# Nanobody mutations against SdhE

The target is the FAD assembly factor SdhE from Alphaproteobacteria.

Target sequence: MTGSTRSSDGLDDRRKRLLFRCWHRGMREVDLILGRFADAEIGSLTDSELIDLESLIEVPDPDLYAALSGGAPLAPEYRTALFNRIKSFRTSGQGA

Starting nanobody: QLQLVESGGGLVQAGGSMRLSCAASGSISGKSMGWHRQAPGKQRELVAAIISDGTEYDDSVKGRFTISRDNTKNTVYLQMNSLKVEDTAVYYCARYELSPPFKEYWGQGTQVTVSS

In silico complex, binder last:
């Protein structure tokens, strides 16, 4: 069961699928971090940010969680402005 | 109440193929549907989904698995090719509501065991 509070109504198909993927990772901690970010921001992401998110969601959950929580960093190709936005969103308490 | 019933699981040798079916008790036309799997000791994970007019696959199955549906039979399929031992799991069919109340419907699961 997702914790989503954002309807997919009105989103284009690409954003709908990304919102779905963010909430259906499998690891609860990652679902909450990515899902809450996507609920808040998916509608306003630029095309460049959507590309970065599409790449990021392919990262295995343990690696992604470690990078978000101060552990081992991701490979350089995933250290994007979007990733920094997600990390900042989490630490601001909006993603908690 | 919508019911989802999976079938087609069983024992298969590595490198083999298998097709899972999910029969729905009501219309699936226009609905978002998917397959998840759960291996022993692991969390249930997404395998494949039809969301709106597109498909999503976990990276571990891309190129090997194909999700499809037959709206006239209210059935969703998962064609699994080039099976690996790590594909061993219970496979669950799901239907998703992508707007409030975000209800999800789940089947009982079907066991897939891939032997080396």
């Amino acid at each position: 069961m997702t914790g989503s509070t954002r309807s997919s109504d009105g989103l284009d198909d690409r954003r709908k699928r990304l919102l779905f993927r963010c909430w259906h990772r499998g690891m609860r901690e990652v679902d909450l971090i990515l899902g809450r970010f996507a609920d808040a921001e998916i509608g306003s992401l630029t095309d460049s940010e959507l590309i970065d998110l599409e790449s990021l969601i392919e990262v295995p959950d343990p690696d992604l969680y470690a990078a978000l929580s101060g552990g081992a960093p991701l490979a350089p190709e995933y250290r994007t402005a979007l990733f920094n936005r997600i990390k900042s969103f989490r630490t601001s308490g909006q993603g908690a | 109440q919508l019911q989802l019933v999976e079938s087609g699981g069983g024992l298969v040798q590595a490198g083999g193929s298998m097709r899972l079916s999910c029969a729905a008790s009501g219309s699936i036309s226009g609905k978002s549907m998917g397959w998840h799997r759960q291996a022993p000791g692991k969390q249930r994970e997404l395998v494949a989904a039809i969301i709106s007019d597109g498909t999503e696959y976990d990276d571990s199955v891309k190129g090997r698995f194909t999700i499809s549906r037959d709206n006239t039979k209210n059935t969703v399929y998962l064609q699994m090719n080039s099976l690996k031992v790590e594909d061993t799991a219970v496979y669950y069919c799901a239907r998703y509501e992508l707007s409030p109340p975000f209800k999800e419907y789940w089947g009982q699961g079907t066991q897939v065991t891939v032997s080396s």

All structures and binding outcomes here come from computed models of the complex, not from measurements.

## I51Y and D53R

Predicted binding deteriorates after I51Y and D53R, so the starting nanobody remains the template, the best design so far. In CDR2, I51 rests against target R17 and F20, while D53 lies near the like-charged target D13. The mutant has no reliable pose. Arginine should suit the acidic neighbour, which suggests that the bulkier tyrosine is the problem, although the pair does not separate them.

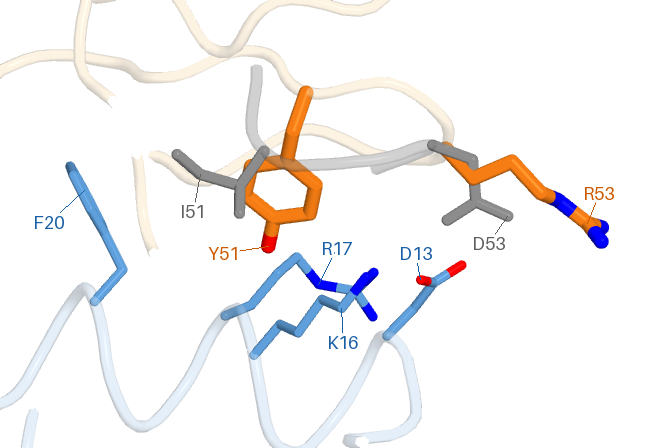
I51Y and D53R overlaid on the template's pose, with old side chains in gray, new ones in orange and target D13, K16, R17 and F20 in blue. Dashes in these pictures mark polar contacts in a single prediction; the text counts only contacts that most of the models share.

## F102H

Grafting F102H onto the template improves its predicted grip on the target. In CDR3, F102 lies along target S4 to R6 and S7, near the N-terminus. The pose shifts with histidine, which packs against and hydrogen-bonds to target W23 and D39, polar bonds that a phenyl ring cannot supply.

Elsewhere, binder S52 gains a hydrogen bond to target D13, and binder Y96 and L98 reach target H24 and K16, respectively. Framework contacts with target G26 and E58 are lost. The benefit may come from this whole rearrangement. F102H is carried forward.

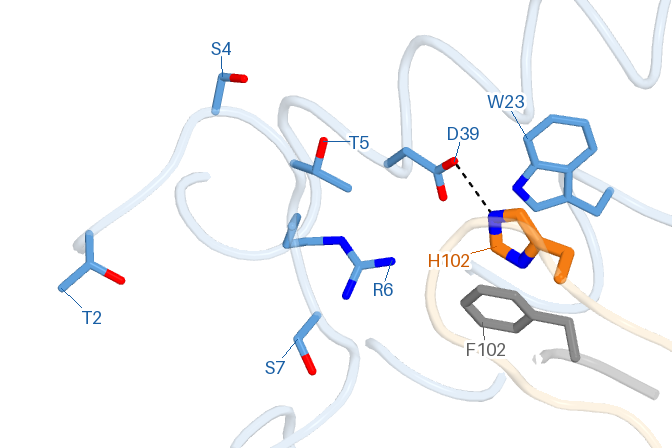
F102H with target S4, T5, R6, S7, W23 and D39.

## A49G, G54Y and Y96G

The A49G, G54Y and Y96G mutant has far weaker modelled binding than the template. Binder A49 and Y96 both touch target F20, Y96 also meets target H24, and G54 only grazes target R17. The mutant cannot be placed with confidence. The two glycines probably strip packing from F20 and add flexibility, though the new tyrosine may contribute too.

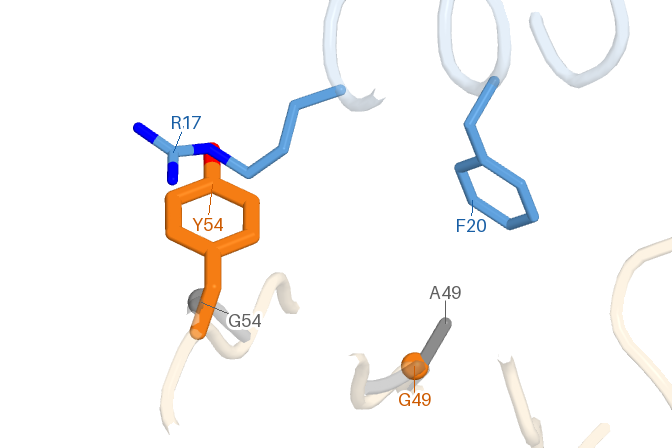
G54Y and A49G overlaid on the template's pose, beside target R17 and F20.

## I51L, L98D and S99H

With I51L, L98D and S99H present, the binder's hold is expected to loosen sharply. I51 and L98 both lean on target K16 and F20, and S99 hydrogen-bonds to target S8. No dependable pose emerges. Aspartate would put a charge against a nonpolar ring, a plausible cost that cannot be separated from the other two mutations.

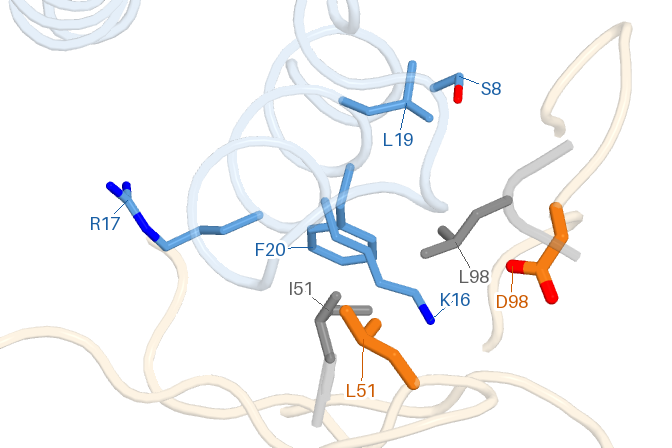
I51L and L98D with target S8, K16, R17, L19 and F20.

## I51V, S52T and E56P

Carrying I51V, S52T and E56P, the nanobody is predicted to be a much weaker binder. In the template, I51 covers target K16, R17 and F20, S52 hydrogen-bonds to target D13, and E56 forms a salt bridge with target R17 while touching R21. The mutant's placement is uncertain. Valine offers less packing surface, threonine adds a branch beside the hydroxyl, and proline removes a charge and constrains the backbone, so any of them could disturb CDR2.

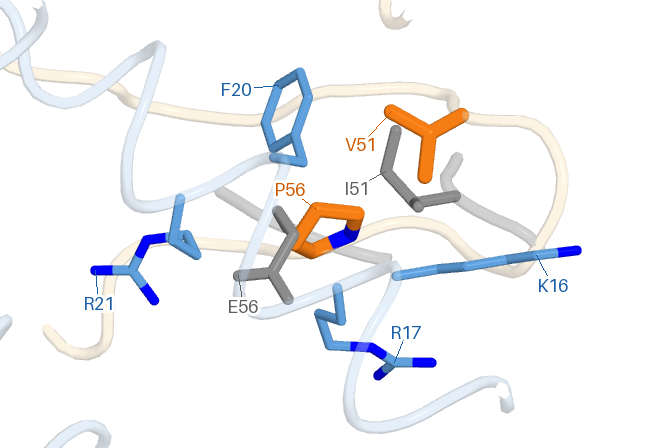
I51V and E56P with target K16, R17, F20 and R21.

## D53P, L98I and E104D

Once D53P, L98I and E104D are in the sequence, computed affinity is far lower. Beforehand, D53 sits near target D13, L98 contacts target K16 and F20, and E104 hydrogen-bonds to target H24. Afterwards there is no trustworthy pose. Even conservative mutations alter geometry: aspartate may fall short of H24, and isoleucine branches closer to the backbone. Proline could also distort CDR2.

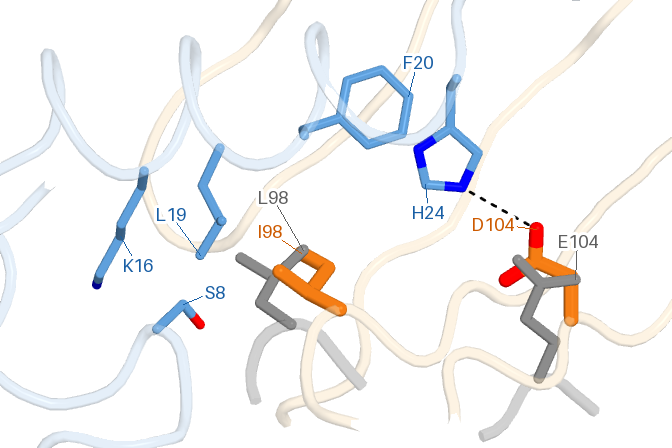
L98I and E104D with target S8, K16, L19, F20 and H24.

## L98F and S99Y

Modelled binding deteriorates greatly after L98F and S99Y. These CDR3 neighbours supply packing against target K16 and F20 and a hydrogen bond to target S8, respectively. The mutant finds no clear position on the target, perhaps because two adjacent aromatic rings need more room than this surface allows.

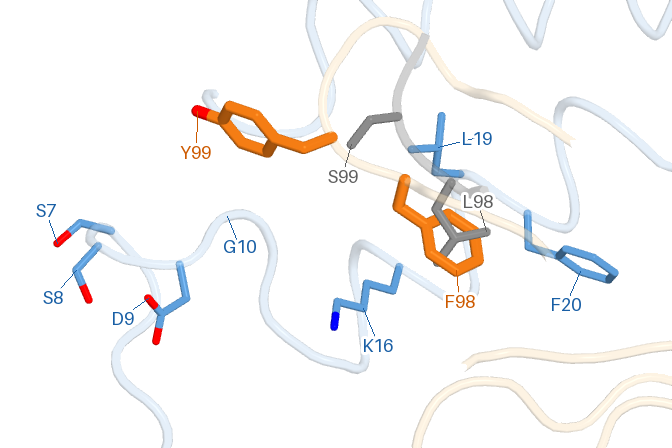
L98F and S99Y with target S7 to G10, K16, L19 and F20.

## A49Y, S52N and P100Q

Adding A49Y, S52N and P100Q to the template greatly loosens its predicted grip. A49 touches target F20, S52 bonds to target D13, and P100 rests on target D39. Without a credible mutant pose, the cause is a matter of inference. Tyrosine may crowd F20 where a methyl group fits, and losing proline may relax the shape of CDR3.

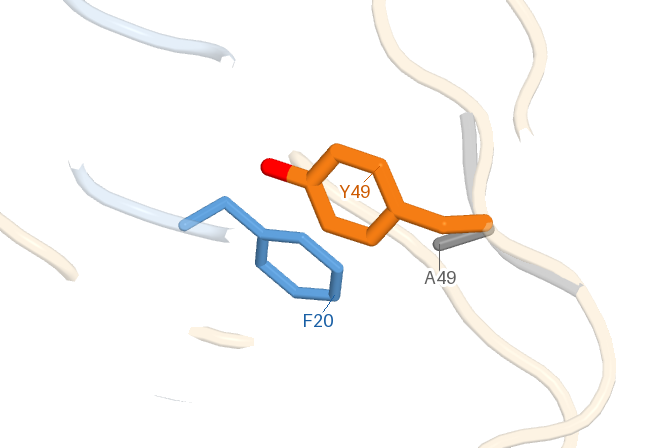
A49Y overlaid on the template's pose, beside target F20.

## I51W

For the I51W mutant, predicted binding is far weaker than the template's. Isoleucine fits against target K16, R17 and F20 on one helix, whereas tryptophan yields no convincing complex. This single mutation shows that position 51 is sensitive in its own right. The likely reason is that the large, flat indole cannot use the space that suits a compact aliphatic side chain.

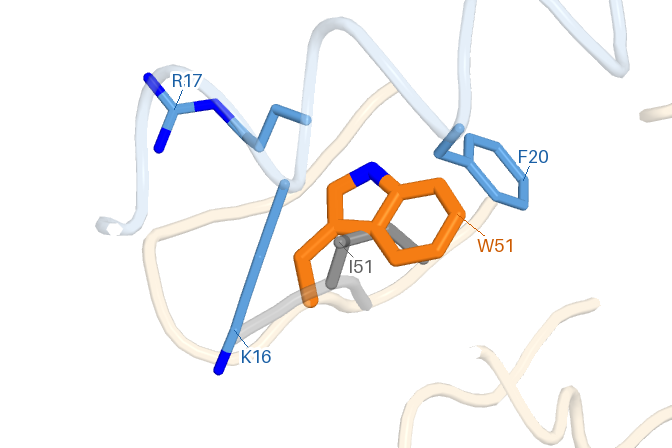
I51W overlaid on the template's pose, beside target K16, R17 and F20.

## S52A and G54E

With S52A and G54E in place, the binder's hold is predicted to loosen. S52 packs against and hydrogen-bonds to target D13, while G54 hardly reaches target R17. The mutant's contacts cannot be assigned reliably. Glutamate ought to complement arginine, so the missing serine hydroxyl is the more plausible cause, though neither mutation is tested alone.

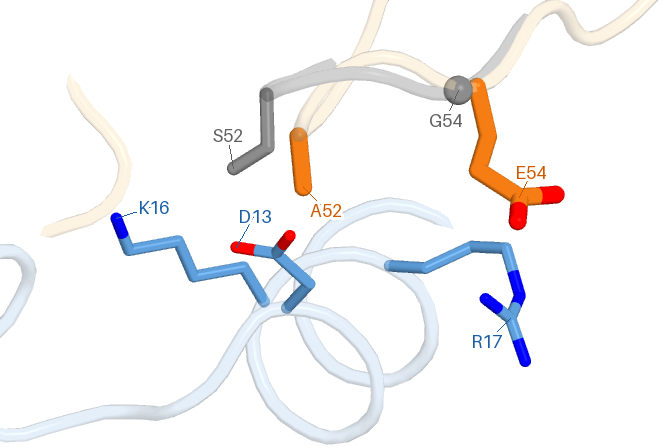
S52A and G54E with target D13, K16 and R17.

## D53R

Carrying D53R, the nanobody is predicted to bind about as well as the template. The like-charge pairing with target D13 becomes a salt bridge, and binder T55 gains a backbone hydrogen bond to target R17. These favorable-looking contacts do not explain the flat result, and D53R is not kept. Its neutrality does point toward I51Y as the liability in the earlier pair, although that mutant had a different template.

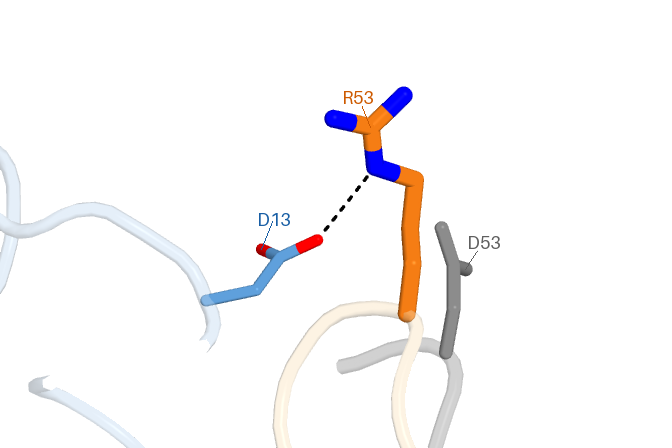
D53R with target D13.

## I51M, D53L and Y96N

Once I51M, D53L and Y96N are introduced, expected affinity is much lower. I51 and Y96 both contact target F20, with Y96 also against target H24, and D53 neighbours target D13. The mutant does not settle into a dependable pose. Flexible methionine and small, polar asparagine may cover F20 poorly, while the leucine's share is unknown.

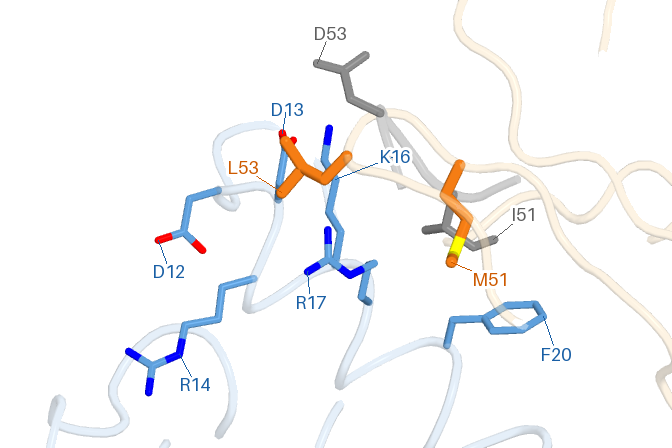
I51M and D53L overlaid on the template's pose, beside target D13, K16, R17 and F20.

## I51W, S99N and E104F

Computed binding deteriorates severely after I51W, S99N and E104F. These replace the isoleucine against target K16, R17 and F20 and the hydrogen-bond partners of target S8 and H24, leaving no reliable pose. I51W causes a large loss by itself, so this mutant says little about the other two.

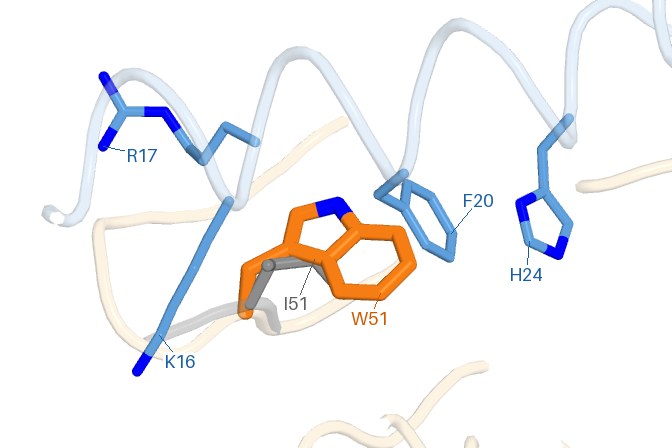
I51W overlaid on the template's pose, beside target K16, R17, F20 and H24.

## E56V and E104S

Grafting E56V and E104S onto the template loosens its modelled grip by a wide margin. E56 engages target R17 and R21, and E104 bonds to target H24. The new arrangement is unresolved, but valine cannot form a salt bridge and serine has a much shorter reach. Removing two acids probably suits this basic helix poorly.

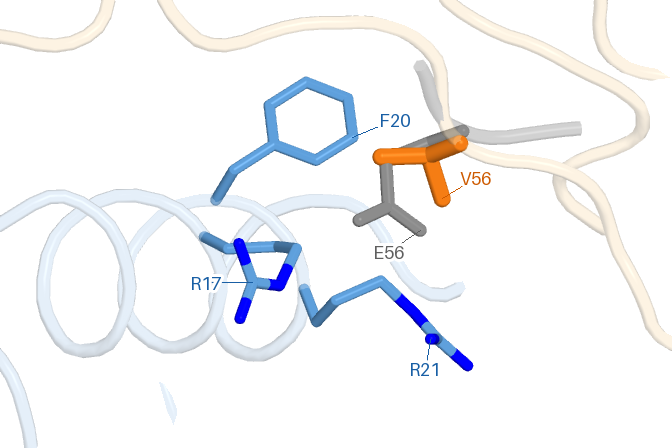
E56V with target R17, F20 and R21.

## S29A, G54E and H102L

The S29A, G54E and H102L mutant has far stronger predicted binding than the template. L102 gives up histidine's side-chain hydrogen bonds to target W23 and D39, but packs against target L19 and W23 and bonds to D39 through its backbone. E54 now lies against target R17, which glycine only brushed. Position 29 in CDR1 makes no lasting contact before or after.

Binder P100 gains packing on target L11 and L19, and P101 on target D39. The unfavorable approach of D53 to target D13 disappears, as do the contacts of I51 with target K16 and Y96 with target H24. Better nonpolar seating of CDR3 is a reasonable explanation, but no single mutation can take the credit. All three enter the template.

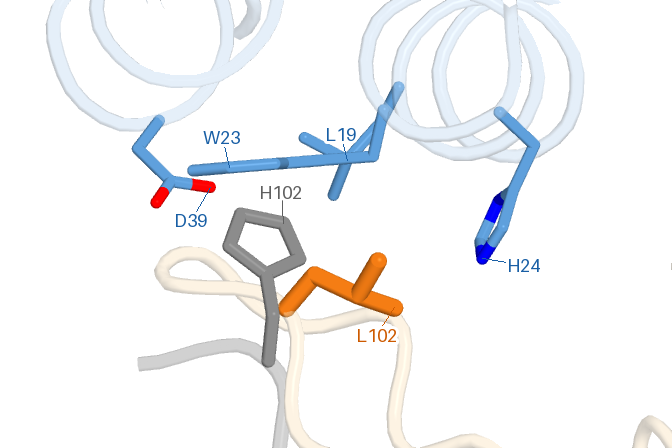
H102L, with the old binder overlaid on the new pose, beside target L19, W23, H24 and D39.

## Y96L and P101E

With Y96L and P101E present, the binder's hold is expected to slacken greatly. Y96 lies against target F20 and P101 against target D39, and the mutant has no well-defined pose. Glutamate may repel D39 and free up the loop, while leucine gives up aromatic packing. Either could account for the loss.

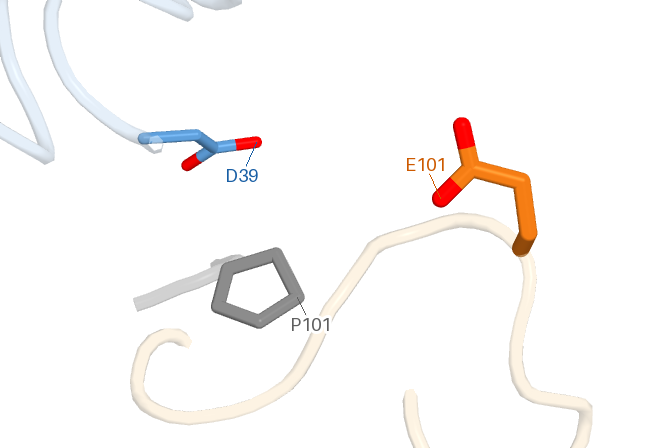
P101E overlaid on the template's pose, beside target D39.

## L102Q

Carrying L102Q, the nanobody is modelled as a far weaker binder. Leucine sits against target L19 and W23, with its backbone bonded to target D39. Glutamine could offer the same backbone bond, yet gives no confident placement. This suggests that leucine's nonpolar shape matters, and that a flexible amide is a poor substitute.

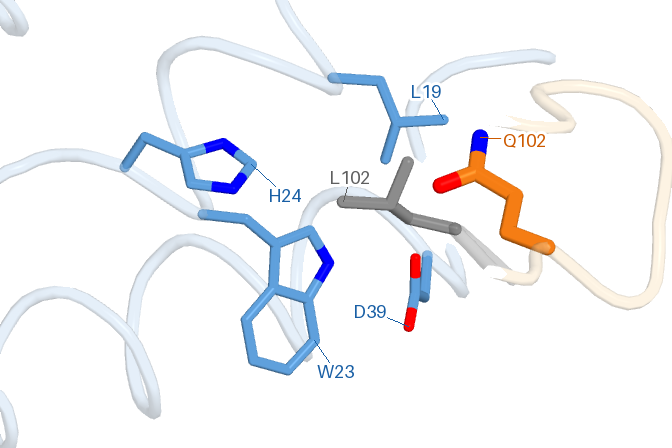
L102Q overlaid on the template's pose, beside target L19, W23, H24 and D39.

## K31V and S32D

Once K31V and S32D are in the sequence, predicted affinity is higher. Neither CDR1 position contacts the target consistently in the template. V31 still does not, but D32 forms a salt bridge with target K16. That charge pair is the likeliest explanation, although removing a lysine near a basic surface may also help. Both mutations are kept.

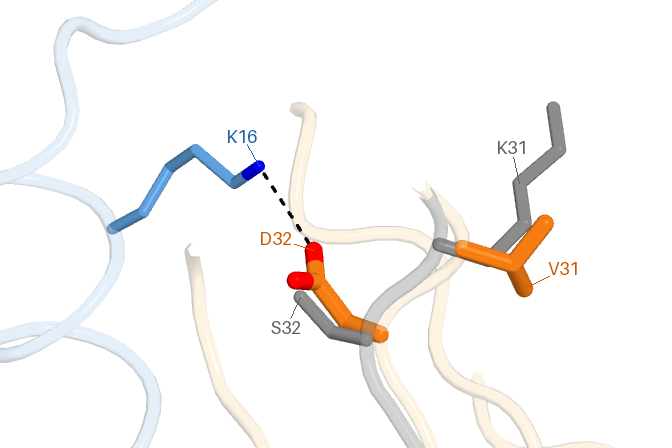
S32D and K31V with target K16.

## The final design

The best design overall carries S29A, K31V, S32D, G54E and F102L, the last reached by way of histidine. It is predicted to bind far better than the starting nanobody, with moderate confidence in the modelled interface.

Final sequence: QLQLVESGGGLVQAGGSMRLSCAASGSIAGVDMGWHRQAPGKQRELVAAIISDETEYDDSVKGRFTISRDNTKNTVYLQMNSLKVEDTAVYYCARYELSPPLKEYWGQGTQVTVSS

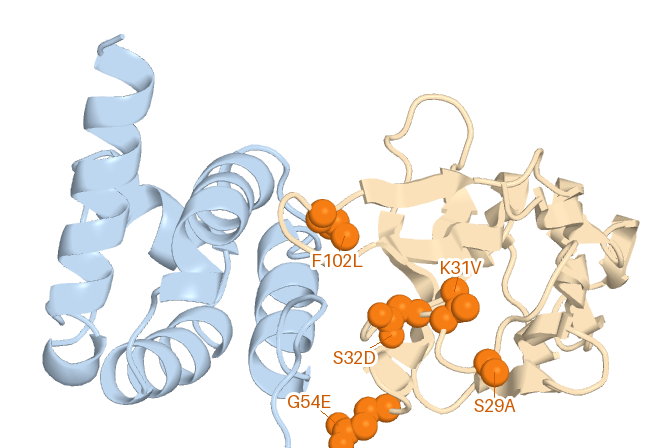
The whole final complex, with the target in pale blue, the binder in pale orange and side chains that differ from the start as orange spheres.

## What SdhE wants from a binder

The predictions favor close nonpolar packing on the target helix bearing L19, F20 and W23. Binder L46, A49, I51, Y96 and L98 surround F20, and every mutant that alters any of the last four fares worse, although only I51W is tested alone. In CDR3, P100 spans target L11, L19, D39 and I42, and P101 adds contact with D39. Position 102 appears best served by leucine. Histidine works there with hydrogen bonds, phenylalanine accompanies a different pose, and glutamine is strongly disfavored, so shape seems to count alongside hydrophobicity.

Around this core, the models favor acidic side chains facing the target's basic ones. Binder D32 pairs with target K16, E54 pairs with target R17, and E56 rests against target R21. They also support keeping the hydrogen bonds from binder S52 to target D13 and from binder E104 to target H24.

The predictions argue against large aromatics at binder position 51 and, less directly, against added bulk at 49, 98 and 99, smaller residues at 96, acids at 98 or 101, and new prolines in CDR2. A new salt bridge does not guarantee a gain: the one from binder R53 to target D13 leaves predicted binding about the same.